Side-chain swaps in a nanobody against a DUF4129 protein

The target was a DUF4129 domain-containing protein from Pseudomonadota.

Target sequence: MGILVLASLVGAAWTLWEQSQHDPWLRLLSRARRKLAAAGVAAPAQAPPRELARLAGQHFGSGPRALALQQWLLQLEQLRYAPVASKAASRQQLATLRREFNHLAWPDR

Starting nanobody, numbered sequentially along the chain: QVQLVESGGGLVQAGGSLRLSCAASGFTISRKLVAWYRQAPGKEREWVAAIFWIGETTKYADSVKGRFTISRDNAKNTVYLQMNSLKPEDTAVYYCYVYTGGEYWGQGTQVTVSA

Predicted complex (target, then binder):
């Protein structure tokens, strides 16, 4: 009885903790990671956007689409770690990055 | 309207220097990815240099490292390519490129390096 109640509480806390870690920024990063992996970019789990940009540059080279992708990844990292003016401004910047991601022309393999 | 105008090209002897300018209008050049590409006759357009907005990070093609320098002047809304120790193989039309909600190119400026 006590062990099952504890396990249920730990499971609920884990779920709440995991939900708090799935913010919109992390969801966008996950989309980017999946798309890079599908295009053949091997990256360590949890690689930050700066490392993804470096690996994309190595894989795709420096064509216009590849440079645009590297720039986008660097902007994504700065949004997370740079001082922000407000939460509303941060949300708007993230929405802009999300729209740009949808319109990126992926580099040739 | 986004517009890029390259200038500063011309004829120069090998070993000489030129400074190319890419003047932007219709948007601010600050915090933008800006790059230079070049295209020699009968060849595909190739990348030369880029300046990213993060920390003004710069990257160069191996063929131009140590000879070319890309820089940005936000007050003049202009990006520069300083080309030193020019070689005949640097002869090409040089194009400025920016990514700002899409891809934009200038008209190009001819650089000719004579032996």

The structures were modeled, and every effect on binding is a prediction drawn from them rather than a measurement.

The first design put L33Q into the binder's CDR1, and predicted binding was sharply reduced. Leucine had rested against target L67 and Q71, whereas the glutamine variant could not be placed reliably. A polar amide probably suited that partly greasy spot poorly. The starting nanobody remained the template.

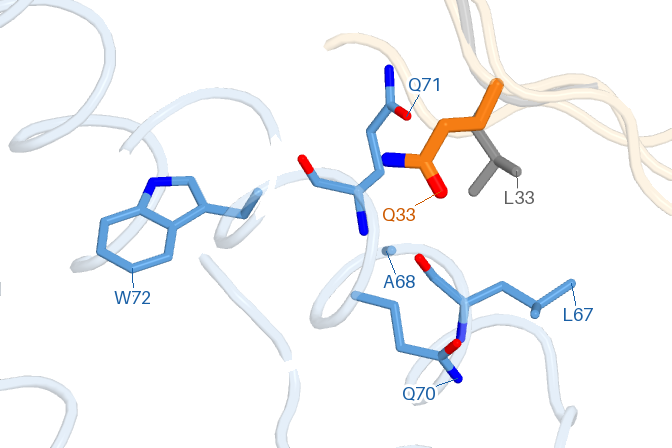
L33Q is overlaid on the earlier pose near target L67, Q70 and Q71, with the old side chain gray, the new one orange and target residues blue. The close-ups each come from a single predicted structure, whose polar contacts are dashed; only those that persist from model to model count as bonds in the text.

W53F, in CDR2, was predicted to boost binding. Tryptophan had lain against target Q71, Q75 and Q78. Phenylalanine kept the latter two contacts and formed a backbone hydrogen bond with Q71, although binder Y97 lost its bond to the backbone of target P64. The smaller ring may have let the loop settle better against the helix. This design became the template.

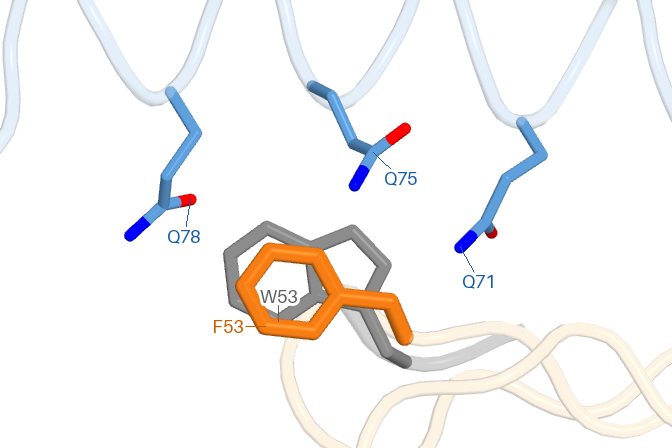
W53F is shown with target Q71, Q75 and Q78.

Combining F52L in CDR2 with Y97I and E103R in CDR3 greatly reduced predicted binding. F52 had covered target Q70, Q71 and L74, Y97 had met P64, and E103 had only grazed P64 and R65. No dependable complex emerged. Losing two aromatic rings could have mattered, as could placing arginine near target R65, but the effects were inseparable.

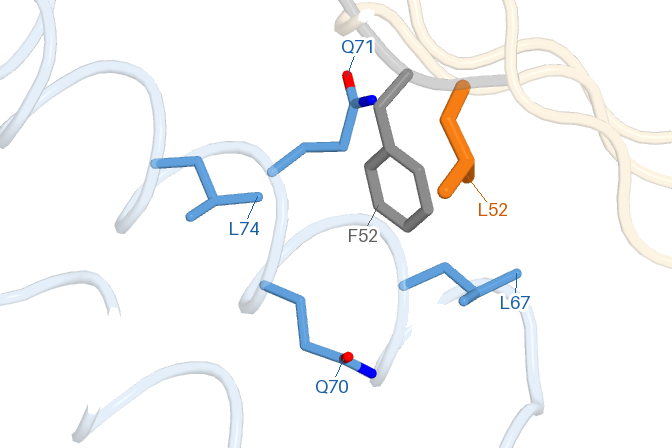
F52L is shown with target L67, Q70, Q71 and L74.

With I54V in CDR2, predicted binding was essentially unchanged. Isoleucine had touched target Q78, and valine touched both Q78 and L74. Either branched hydrophobic side chain seemed adequate here, and the template kept isoleucine.

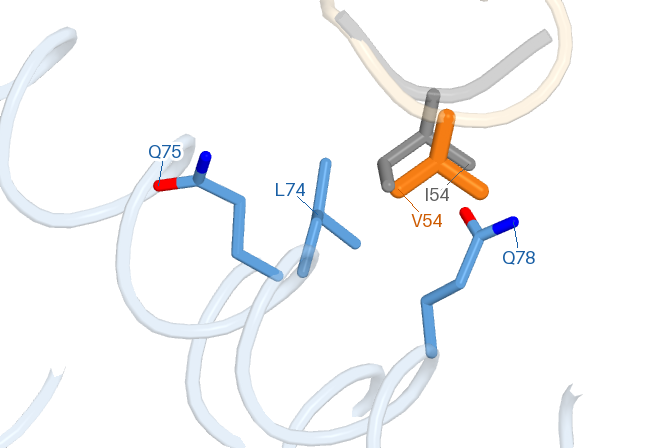
I54V is shown with target L74, Q75 and Q78.

L33R was predicted to diminish binding severely. Leucine's contacts with target L67 and Q71 gave way to an uncertain binding arrangement. Arginine is long and charged, and burying it beside a leucine would likely be costly.

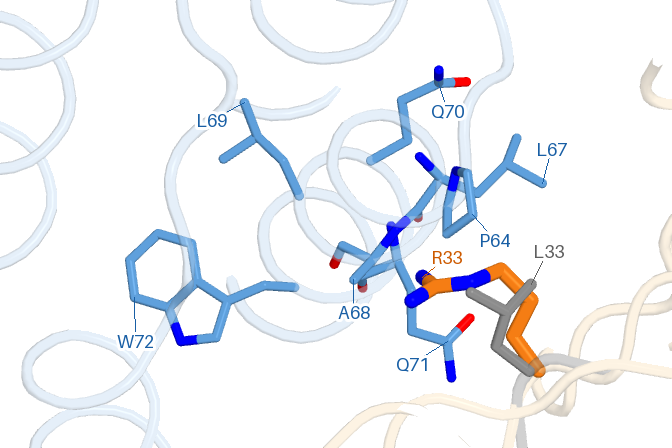
L33R is overlaid on the earlier pose near target L67, A68, Q70 and Q71.

Predicted binding also fell steeply with L33N, which left no reliable fit against target L67 and Q71. Asparagine is close to leucine in size, so this result suggested that polarity was a problem even without added bulk.

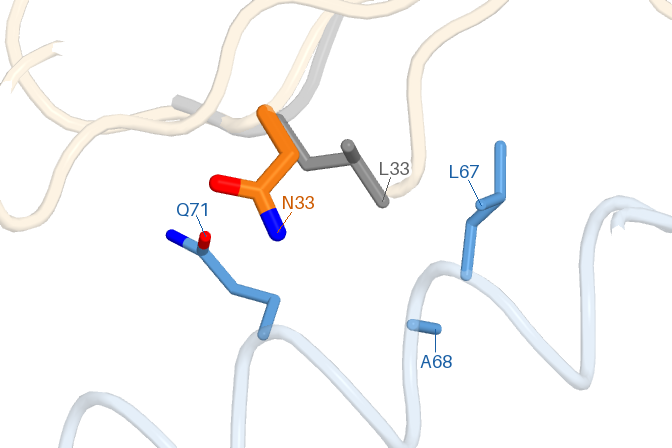
L33N is overlaid on the earlier pose near target L67, A68 and Q71.

The next design joined L33Y, F53D and Y99F, one in each CDR, and predicted binding was greatly reduced. The original residues had met target L67 and Q71 (L33), Q71, Q75 and Q78 (F53), and A68 (Y99). The variant's placement was unresolved. Crowding at 33 or replacing a ring with a charge at 53 were plausible causes, though neither was isolated.

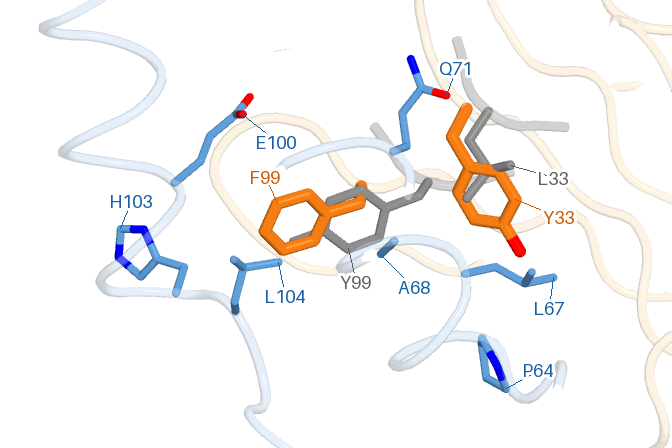
L33Y and Y99F are shown with target residues including L67, A68, Q71 and L104.

Together, F52V, F53Y and E103L were predicted to diminish binding markedly, and the complex could not be modeled with confidence. Valine removed the ring that had spanned target Q70, Q71 and L74, tyrosine added a hydroxyl near Q75 and Q78, and leucine replaced a marginal charge. The blame could not be divided among them.

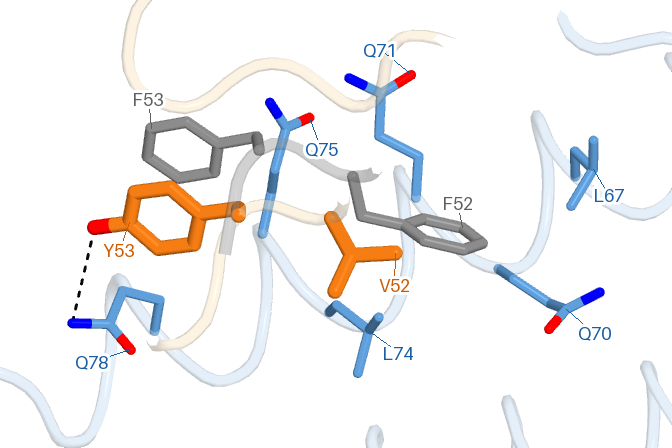
F53Y and F52V are shown with target Q70, Q71, L74, Q75 and Q78.

K59L, in CDR2, brought a large reduction in predicted binding. Lysine had hydrogen-bonded to target Q70, which a leucine side chain cannot do, and the variant had no trustworthy docking position. Something about lysine's reach or charged tip appeared to matter.

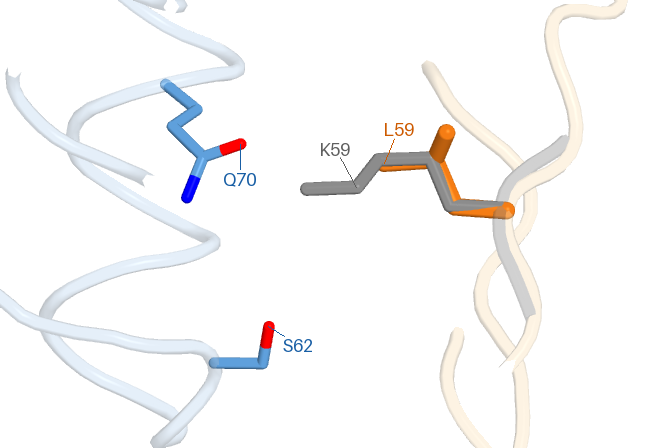
K59L is overlaid on the earlier pose near target S62 and Q70.

When L33M, F52Y and Y97N were combined, predicted binding was again much reduced, with no clear pose. These swaps altered the binder's contacts along target P64, L67, Q70, Q71 and L74 all at once. Methionine and tyrosine were conservative replacements, but neither could be judged apart from the loss of the ring at 97.

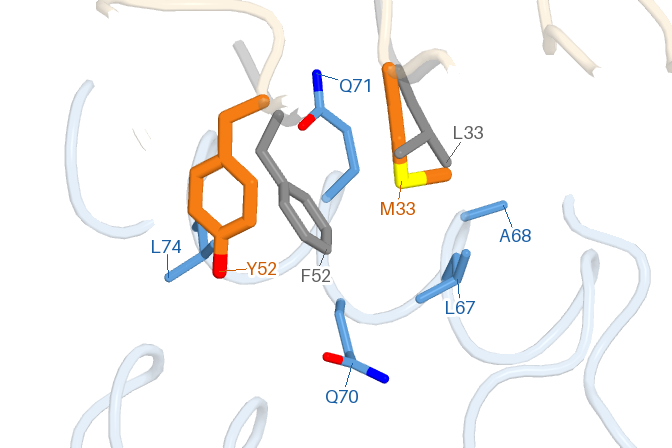
F52Y and L33M are overlaid on the earlier pose near target L67, Q70, Q71 and L74.

The CDR3 swaps Y97Q, Y99K and E103M were predicted to diminish binding heavily. The two tyrosines had leaned on target P64 and A68, while E103 contributed little contact. No credible arrangement replaced theirs. Flexible polar chains may have covered those nonpolar residues less well than rings, though all three swaps shared the result. The template still carried only W53F.

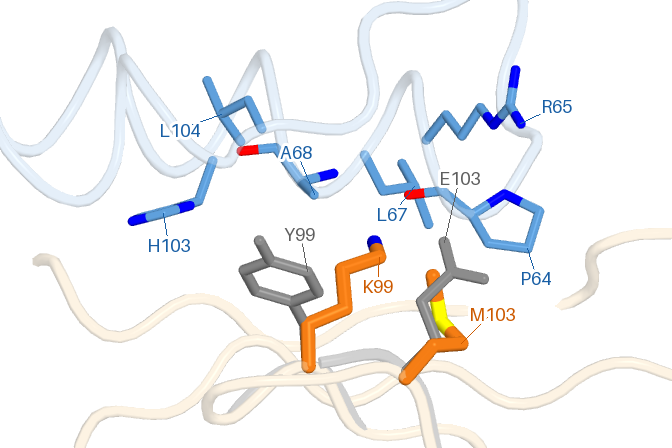
Y99K and E103M are shown with target residues including P64, R65, A68 and L104.

With L33I, predicted binding was greatly improved. Where leucine had met target L67 and Q71, isoleucine met Q70, Q71 and L74 and made a backbone hydrogen bond with Q71. Binder Y37 and Y97 took over the contact with L67, and Y97 regained its bond to the P64 backbone. Meanwhile, binder F52 lost touch with Q71, and F53 lost its Q71 bond and Q75 contact.

Isoleucine is leucine's isomer, branched one carbon nearer the backbone. It kept the hydrophobic character that glutamine, arginine and asparagine lacked, and its shape apparently allowed a better seating of the whole interface. This design became the template.

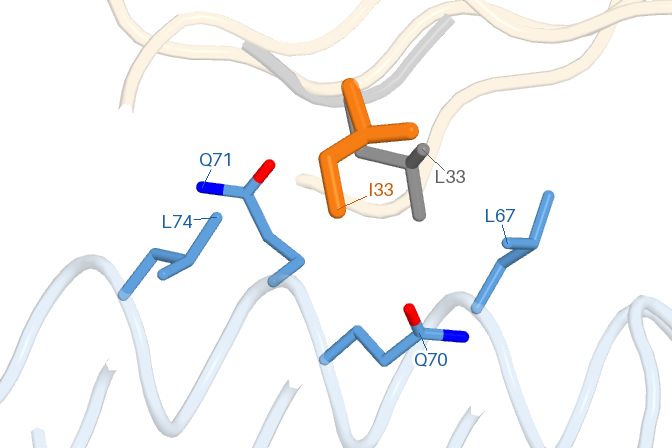
L33I is shown with target L67, Q70, Q71 and L74, with the old binder overlaid on the new pose.

F52R, G101N and E103D together left predicted binding about unchanged. Phenylalanine had contacted target Q70 and L74, and arginine kept L74 while hydrogen-bonding to Q70, a natural use of its hydrocarbon stem and polar tip. The two CDR3 positions lost their faint contacts, with target E100 and with P64 and R65, respectively. Other contacts shifted around target Q71 and Q75. A ring at 52 was evidently dispensable in this combination, but the swaps were not kept.

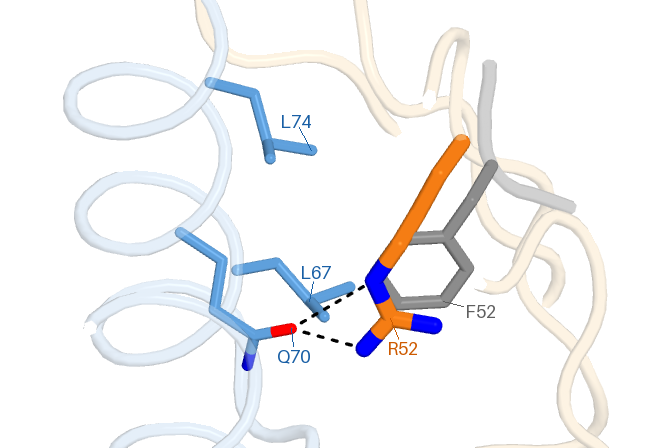
F52R is shown with target L67, Q70 and L74.

K59S was predicted to diminish binding substantially. In this template lysine merely brushed target S62, while serine made no lasting contact and the binder adopted a different pose. So slight a contact did not explain the loss, and it showed that the earlier Q70 bond could not be the whole reason lysine was favored.

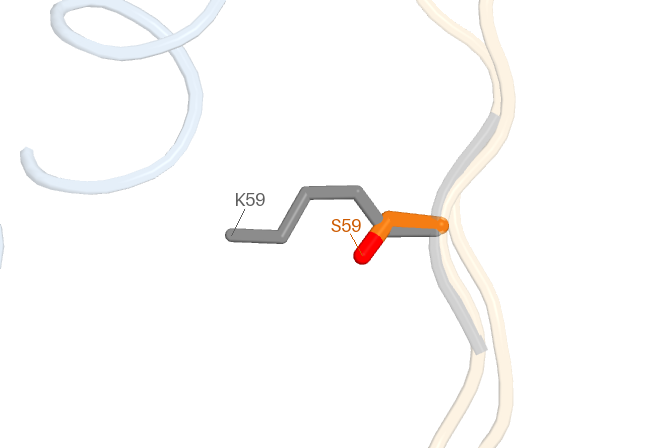
K59S is shown with the old binder overlaid on the new pose and no target residue near enough to draw.

Predicted binding was improved by R31N and K32R in CDR1, combined with T58P in CDR2. N31 kept the backbone hydrogen bond with target Q71 but gave up arginine's bond and contact with Q78. Position 32 still only skimmed Q71 and Q75, and position 58 stayed off the target. The contacts did not account for the gain, and no single swap could be credited. All three entered the template.

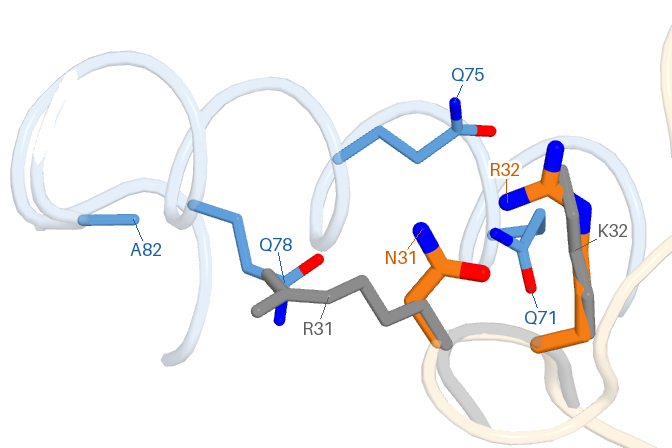
R31N and K32R are shown with target Q71, Q75, Q78 and A82.

E56N, in CDR2, strongly reduced predicted binding. Glutamate had lain against target R54, and asparagine held no consistent contact. Binder F53 also lost target Q71 and Q78, and I54 lost E77, although F52 gained L74. The negative charge may have steadied the loop beside the arginine, though no salt bridge was identified. The template kept glutamate.

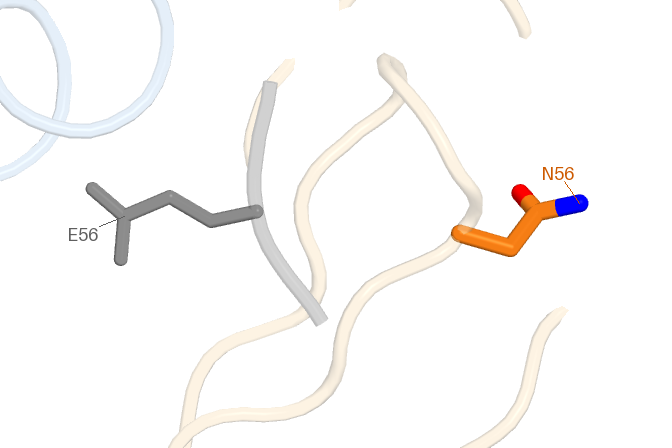
E56N is shown with the old binder overlaid on the new pose and no target residue near enough to draw.

The best design overall carried R31N, K32R, L33I, W53F and T58P. Its interface was modeled with confidence, and predicted binding was greatly improved over the start.

Final sequence: QVQLVESGGGLVQAGGSLRLSCAASGFTISNRIVAWYRQAPGKEREWVAAIFFIGETPKYADSVKGRFTISRDNAKNTVYLQMNSLKPEDTAVYYCYVYTGGEYWGQGTQVTVSA

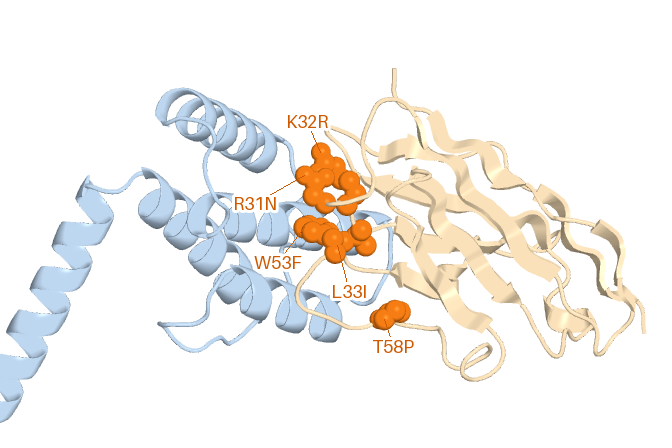
The final complex is shown with the target pale blue, the binder pale orange and the changed side chains as orange spheres.

The predictions favored a binder that covered the target's helical face from P64 to Q78 with hydrophobic and aromatic side chains. At the center, binder I33 met target Q70, Q71 and L74, with backbone hydrogen bonds linking both I33 and N31 to Q71. Phenylalanine was preferred to tryptophan at binder 53, against target Q71, L74 and Q78, and either isoleucine or valine served at 54.

At the other end, binder Y37, W47, Y97 and W105 surrounded target S62, G63, P64 and L67, with the two tyrosines bonding to the target backbone. Binder Y99 reached target A68, Q71 and L104. None of these aromatic residues was swapped alone, so the case for keeping them rested mainly on their contacts.

The predictions also favored retaining binder E56 beside target R54, and binder K59 despite its sparse contact. They argued against polar or charged side chains at 33, asparagine at 56, and leucine or serine at 59.